Scientist: The target is Rhizobium deoxyuridine 5'-triphosphate nucleotidohydrolase, which hydrolyses dUTP. The site is mainly a strand and loop near its N-terminus, and the binder is a nanobody, numbered sequentially along its chain.

Target sequence: MNDNPAVRVVLLTEQATPPEYKTSGSAGADLFAAFNGPAIVLGPGQRANIPTGICIEIPESMEAQVRPRSGLASHHGVTVLNSPGTIDSDYRGEVIVILLNTSETSYTIKSGDRIAQMVIAPVVKAAFDTVTKLGSSARGHSGLGSTGS

Starting nanobody: QVQLQESGGGLVQAGGSLRLSCTTSGRTEGTYSISWFRQAPGEEREFVGAIFLKFDFIYYADSVKGRFTISRDNAKNTFYLQMNSLKTEDTAVYYCAAMKLRVIGGKWHLRQYWGQGTQVTVSS

The predicted pose of the binder on its target:
């Protein structure tokens, strides 16, 4: 019996690759660029919407999070602008990765490149209770560093 | 191998409608999807939509969602693209394509087979 949640994947074009876990211990599955045409040059400080050629169906109790690959971040300063990019369980559009180049040099994205990772996570939905006052706490209105620094 | 023939293109006034057909023949087994693409002069080929044959799923590009509809007639091995509320920007050669998915050695192999295209021209 497989207890892992099933995420259905549809491949839109021949360039598309299904998400892929690298190792049995990986928390995220690789996402791949899929597009027609020439490589996308991402200059310093620029961002681009990179298609993956896939659509996914996530169970209602879950979300998908689009996160940077550590190698791209550490070696090239390339991140996912809206990380973690939440994909809601009712989203059926193409998964789009928004890459941002934070470095001083250009980075080139080719169709087929590993551009991000996708983490599947459970979702807790809160009931929001609007009140006129909040309960007391030791922290109160204190911000950063209130508990020990 | 799988062969695709588009028909139904032509000249139509903006706001009008047109129905394209894609008839499949030859080696059709193992087909994963039938897709529509379009290409205007000097542009890259653009995905329009797809029908996935093993699943009850049809996907449309944002640019055509709500205006275009994909359907099929199994008895005739024919797929349709109904194009409504046409705009001059919809002018292009329209292609249908069959995509076959094979898993070889644990790897996914996708092959796309193309029709010859049919011209759609939307006049203002």
């Amino acid at each position: 019996m497989n207890d892992n949640p099933a995420v259905r994947v549809v491949l839109l074009t021949e360039q598309a690759t299904p998400p892929e876990y690298k190792t049995s211990g990986s928390a995220g599955a690789d996402l791949f660029a899929a597009f027609n045409g020439p490589a996308i040059v991402l200059g310093p400080g620029q961002r681009a919407n990179i298609p993956t050629g896939i659509c996914i169906e996530i169970p209602e109790s879950m979300e998908a999070q689009v996160r940077p690959r550590s190698g791209l971040a550490s070696h090239h300063g390339v991140t996912v602008l809206n990380s973690p990019g939440t994909i809601d369980s009712d989203y059926r559009g193409e998964v789009i990765v928004i890459l941002l180049n934070t470095s001083e040099t250009s980075y080139t994205i080719k169709s087929g490149d590993r551009i991000a990772q996708m983490v599947i996570a459970p979702v807790v939905k809160a009931a929001f209770d609007t009140v006129t006052k909040l309960g007391s706490s030791a922290r109160g209105h204190s911000g950063l560093g209130s508990t020990g620094s | 191998q799988v062969q695709l023939q588009e028909s139904g293109g032509g000249l139509v006034q903006a706001g009008g409608s047109l129905r394209l057909s894609c008839t499949t023949s030859g080696r059709t087994e193992g087909t994963y999807s039938i897709s529509w693409f379009r290409q205007a002069p000097g542009e890259e080929r653009e995905f329009v939509g797809a029908i996935f044959l093993k699943f009850d799923f049809i996907y449309y590009a944002d640019s055509v969602k709500g205006r275009f509809t994909i359907s099929r007639d199994n008895a005739k091995n024919t797929f349709y693209l109904q194009m409504n509320s046409l705009k001059t920007e919809d002018t292009a050669v329209y292609y249908c394509a069959a995509m076959k998915l094979r898993v070889i050695g644990g790897k996914w192999h996708l092959r796309q087979y193309w029709g010859q295209g049919t011209q759609v021209t939307v006049s203002s």

How do they meet?

Colleague: Every structure and outcome here is a computed prediction, untested by experiment. The nanobody's CDR1 rests on target L11, CDR2 covers target V10, L12 and their neighbours, and CDR3 follows the target from L11 to P18. Each variant is compared with the baseline, the best design so far.

Scientist: What does M99→R + Q112→R do to the nanobody?

Colleague: In CDR3, M99 lies against target L11, T13 and E14, while Q112 touches E14 and hydrogen-bonds to it through its own backbone. The variant is predicted to bind far worse. No reliable pose emerges, so the cause is unclear, but a nearby glutamate evidently doesn't guarantee that arginines fit.

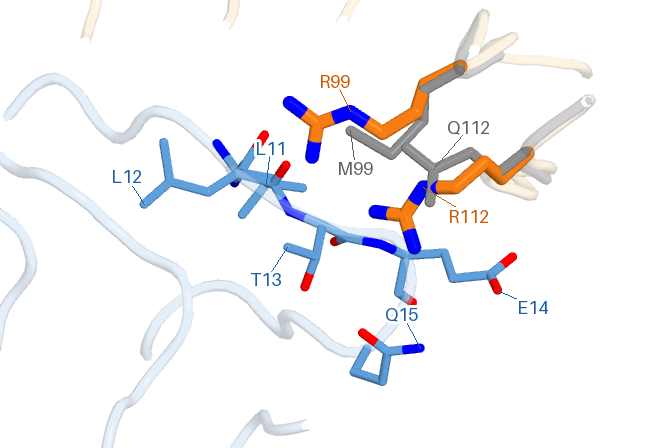
M99→R + Q112→R is laid onto the earlier pose beside target L11 to Q15, with old side chains gray, new ones orange and target residues blue. Throughout, dashed lines are the polar contacts of just the one model drawn; a bond that most other predictions lack is treated as absent in the text.

Scientist: And M99→L + W108→Y + Q112→Y?

Colleague: This changes the same two positions plus CDR3's W108, which rests on target P18. By the model, it is less likely to bind. Its placement is uncertain, and no single mutation can be blamed.

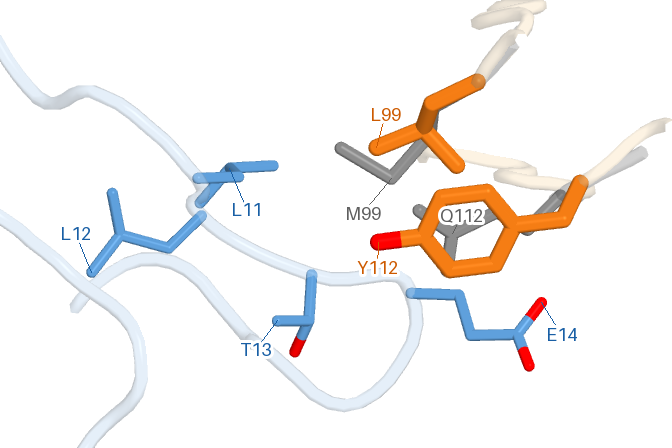
M99→L and Q112→Y are shown with target L11 to E14.

Scientist: What about F57→M + Y59→P + L110→F?

Colleague: In CDR2, F57 touches target V10, while Y59 covers target L12, C55 and G93 and hydrogen-bonds to the E94 backbone. CDR3's L110 meets target L11 and E14. The combination is predicted to be very harmful. There is no dependable pose, though proline might distort the backbone around CDR2.

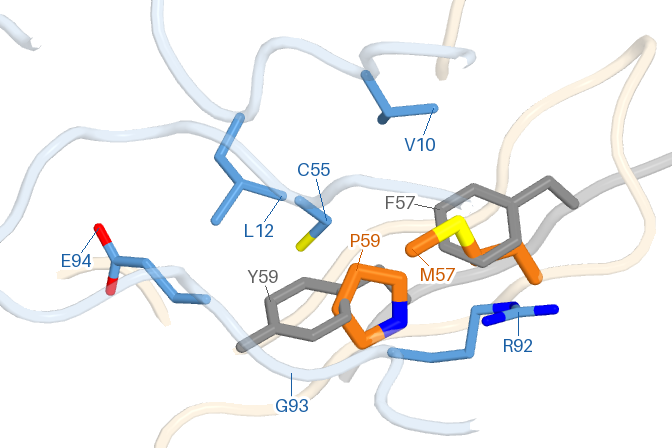
Y59→P and F57→M appear near target V10, L12, C55 and G93.

Scientist: How does F55→E + M99→L + W108→Y fare?

Colleague: CDR2's F55 has no steady target contact, whereas M99 and W108 lie along the target loop. This set is predicted to boost binding and becomes the baseline. E55 grazes target R8, L99 keeps target T13 and E14 but leaves L11, and Y108 stays on target P18. The credit can't be divided. Since both CDR3 mutations also appeared alongside Q112→Y, that earlier setback may reflect the tyrosine at 112, the absence of E55, or both.

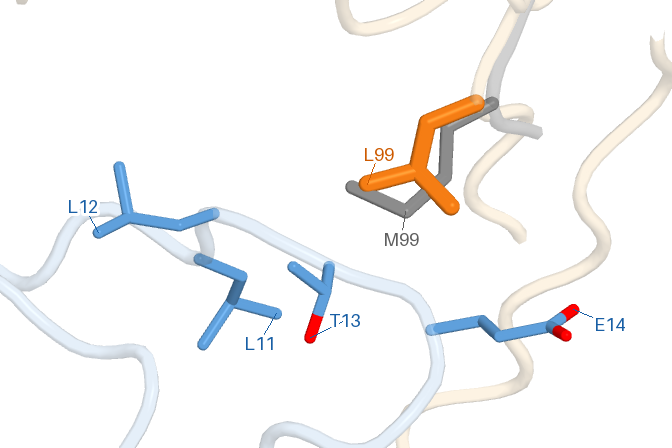
M99→L is shown beside target L11 to E14.

Scientist: What happens with L110→V alone?

Colleague: The leucine sits against target L11 and E14. Replacing it is predicted to diminish binding. The model can't place this variant with confidence; perhaps the shorter valine fails to reach the loop.

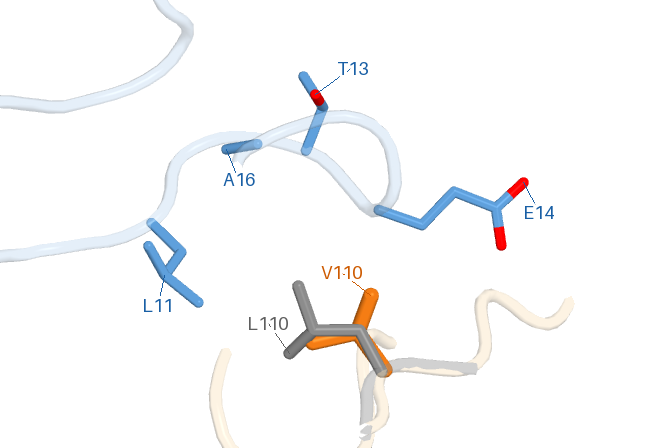
L110→V appears with target L11, T13, E14 and A16.

Scientist: And F52→L + Y108→E?

Colleague: CDR2's F52 contacts target V10, and Y108 contacts target P18. The pair is predicted to be strongly deleterious, with no trustworthy pose. Removing aromatic rings from two nonpolar contacts is a plausible cause, though either mutation could dominate.

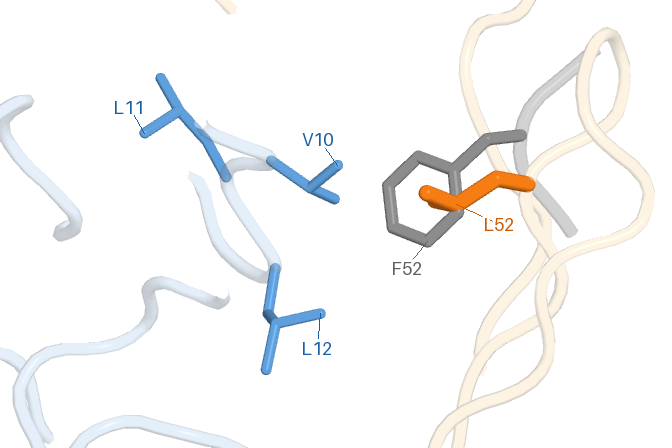
F52→L is drawn beside target V10, L11 and L12.

Scientist: How about G106→N + Y108→H + Q112→R?

Colleague: Within CDR3, G106 makes no lasting target contact, Y108 lies on target P18, and Q112 holds target E14. The model finds this variant far less likely to bind and gives it no settled position. Every variant replacing Q112 has lost ground, which suggests keeping it, although it never changes alone.

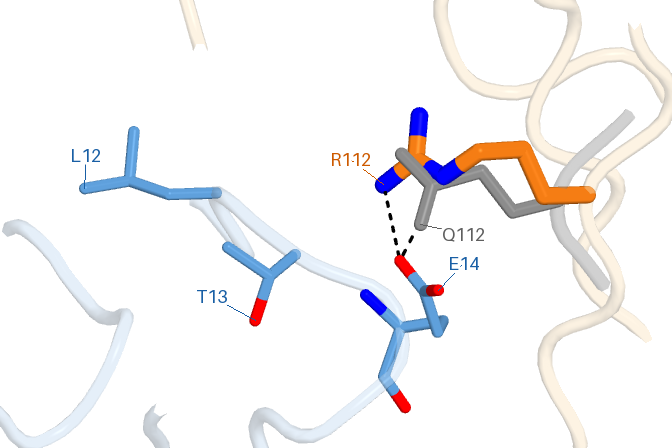
Q112→R is shown near target L12, T13 and E14.

Scientist: What does L110→K do?

Colleague: It again replaces the leucine touching target L11 and E14. The mutation is predicted to be beneficial and joins the baseline. K110 hydrogen-bonds to target T17 and to the backbone of target E14 and A16. Elsewhere, the backbone of binder R45 gains a hydrogen bond to target N36, and binder L99 leaves target T13. Lysine probably suits this loop because its long chain brings an amino group to oxygens that neither leucine nor valine can bond with.

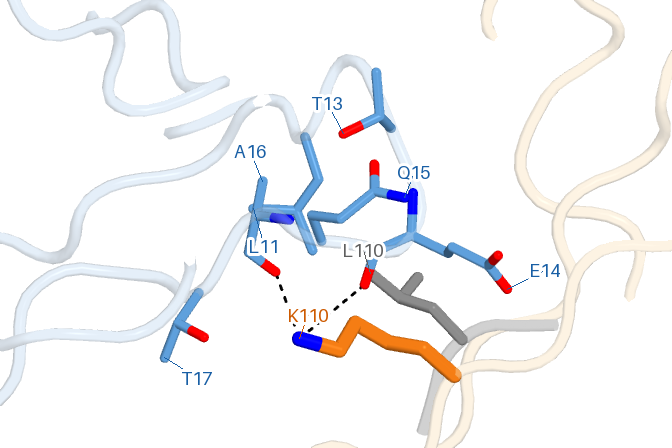
L110→K appears with target L11 and T13 to T17.

Scientist: And F57→T + Y59→F?

Colleague: F57 covers target V10; Y59 contacts target L12, C55 and G93 and bonds to the E94 backbone. Predicted binding is far worse. T57 has no steady contact, F59 retains only L12 and C55, and binder K110 loses its bond to the target E14 backbone. Reduced coverage by CDR2 may be responsible, but the two mutations aren't separated.

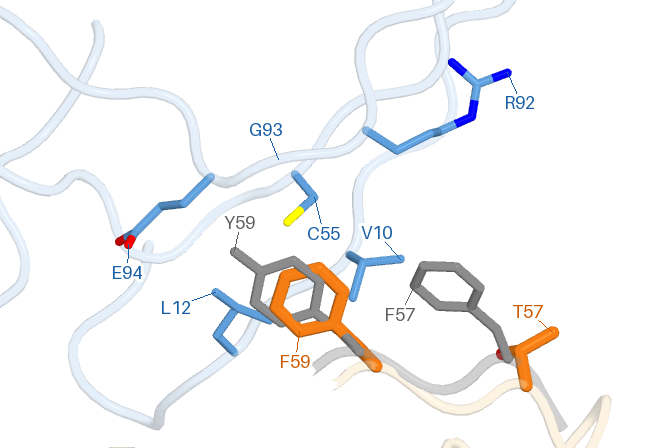
Y59→F and F57→T are drawn with target V10, L12, C55 and R92 to E94.

Scientist: What about Y59→H + L101→V?

Colleague: Y59 has those same contacts, and CDR3's L101 touches target L11. This variant is predicted to bind better, so both mutations carry forward. H59 keeps target L12, C55 and G93 without the E94 bond, and V101 stays on L11. Binder L99 regains target T13, while K110 settles against target L11. The E94 bond therefore looks dispensable, and the gain may come from a closer CDR3 fit, though neither mutation is isolated.

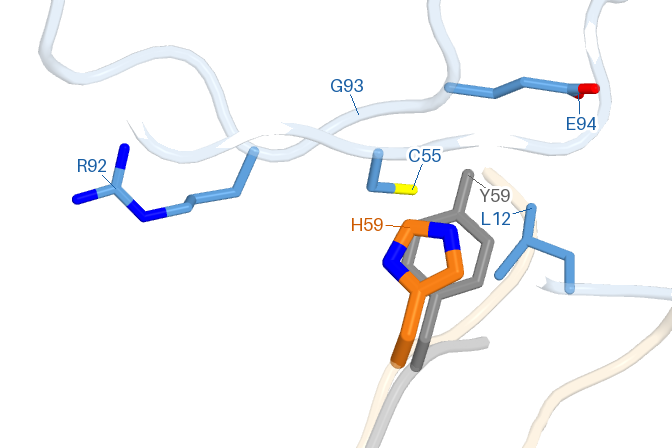
Y59→H is shown among target L12, C55 and R92 to E94.

Scientist: How does F57→S fare by itself?

Colleague: It removes the ring lying on target V10, and that is predicted to be harmful. S57 makes no consistent contact, and binder F52 loses a contact it has in the baseline with target L11. Like threonine, serine seems too small and polar to cover the valine.

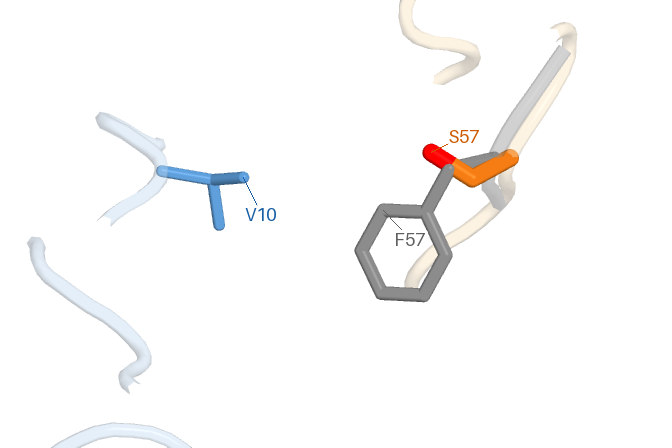
F57→S appears beside target V10.

Scientist: And F52→W?

Colleague: F52 touches target V10 and L11. The swap is predicted to be neutral, so the baseline keeps phenylalanine. W52 contacts target V10 and L12 and hydrogen-bonds to the L11 backbone, but binder H59 loses target L12 and framework residue E44 loses target G37. The gains and losses may simply cancel.

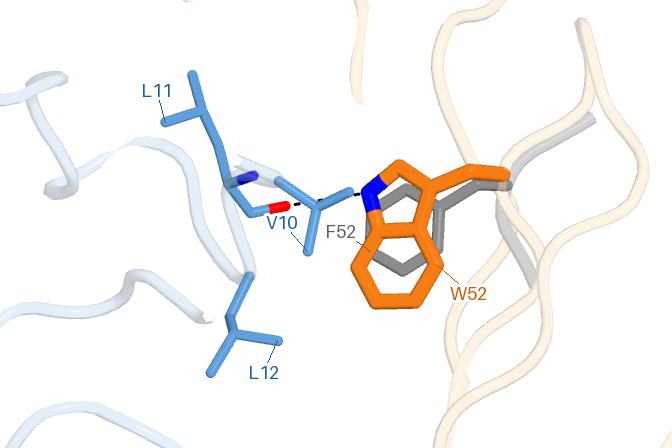
F52→W is shown with target V10, L11 and L12.

Scientist: What happens with F52→P + F57→W + K110→F?

Colleague: Both phenylalanines meet target V10, and F52 also meets L11. K110 lies along target L11, E14 and A16, bonding to T17 and the A16 backbone. These mutations are predicted to diminish binding sharply, leaving no credible pose. Phenylalanine cannot supply lysine's hydrogen bonds, although the CDR2 changes could matter as much.

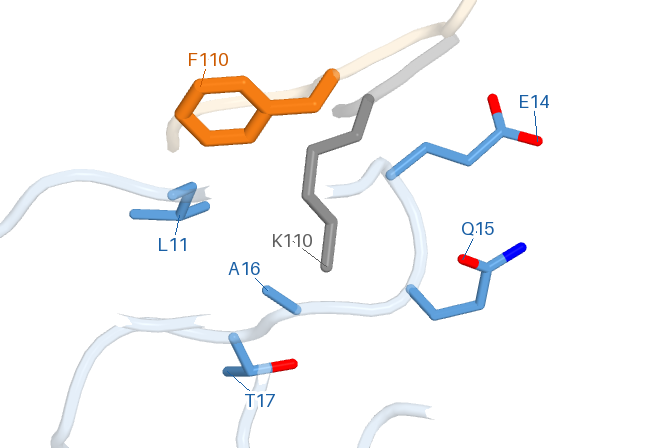
K110→F is drawn near target L11 and E14 to T17.

Scientist: How about Y32→F + Y108→V?

Colleague: CDR1's Y32 touches target L11 and hydrogen-bonds to its backbone, while Y108 rests on target P18. By the model, binding is much less likely. Yet F32 contacts target V10 and L11, V108 still reaches P18, and binder L99 gains target L11. The missing hydroxyl bond at 32 or the missing ring at 108 could explain it.

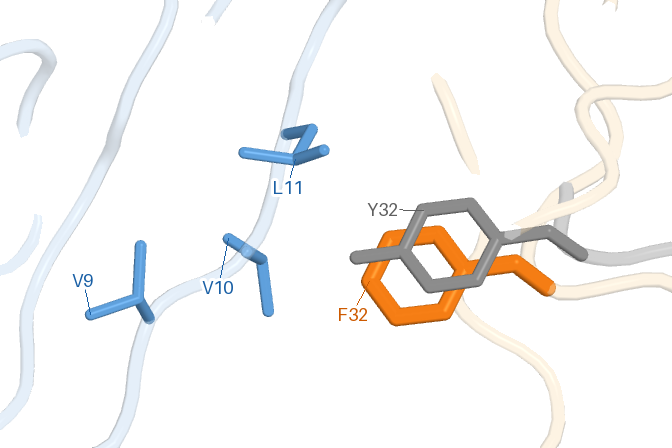
Y32→F appears alongside target V9, V10 and L11.

Scientist: And H59→N + V101→I?

Colleague: H59 covers target L12, C55 and G93, and V101 touches target L11. The pair is predicted to be deleterious. N59 trades its packing for a hydrogen bond to the target R92 backbone; I101 keeps target L11, but binder K110 loses it. A ring at 59 may be worth more than that bond, though I101 could contribute.

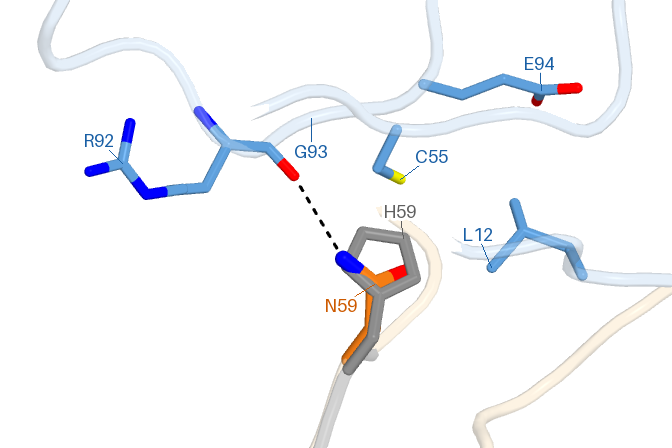
H59→N is shown with target L12, C55 and R92 to E94.

Scientist: Which design comes out best overall?

Colleague: The one carrying F55→E + Y59→H + M99→L + L101→V + W108→Y + L110→K. It is predicted to bind far better than the start, with moderate confidence in its interface.

Its sequence is: QVQLQESGGGLVQAGGSLRLSCTTSGRTEGTYSISWFRQAPGEEREFVGAIFLKEDFIHYADSVKGRFTISRDNAKNTFYLQMNSLKTEDTAVYYCAALKVRVIGGKYHKRQYWGQGTQVTVSS

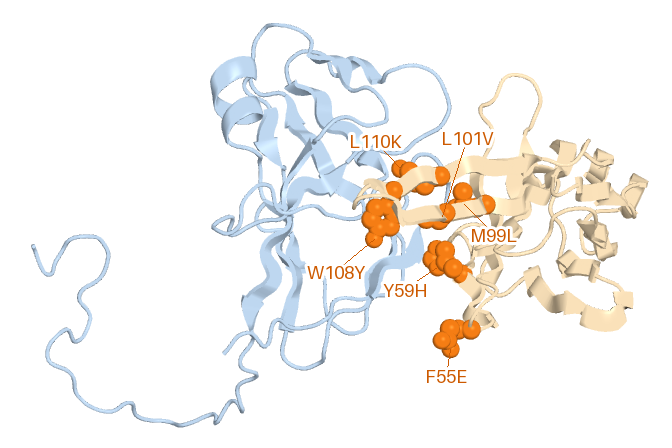
The whole final complex has the target in pale blue and the binder in pale orange, with side chains that differ from the start as orange spheres.

Scientist: So what does this target want from a binder?

Colleague: The predictions favor nonpolar cover over its strand and hydrogen bonds to the adjoining loop. On the strand, that means aromatic residues at binder 52 and 57 over target V10, tyrosine at 32 bonding to the target L11 backbone, and an aliphatic residue at 101 beside it. Histidine at binder 59 fits against target L12, C55 and G93.

Along the loop, the clearest preference is lysine at binder 110, reaching target A16 and T17. The favored design also keeps Q112 on target E14, L99 on target T13 and E14, and an aromatic ring at 108 on target P18. Its framework adds F37 on target T13, F47 on target L12, and E44 on target G37 and P38.

The predictions argue directly against serine at binder 57 and valine at 110. More tentatively, since these changes come in combinations, they disfavor prolines in CDR2, replacing Q112, removing the Y32 hydroxyl, and giving up the rings at 52, 59 or 108.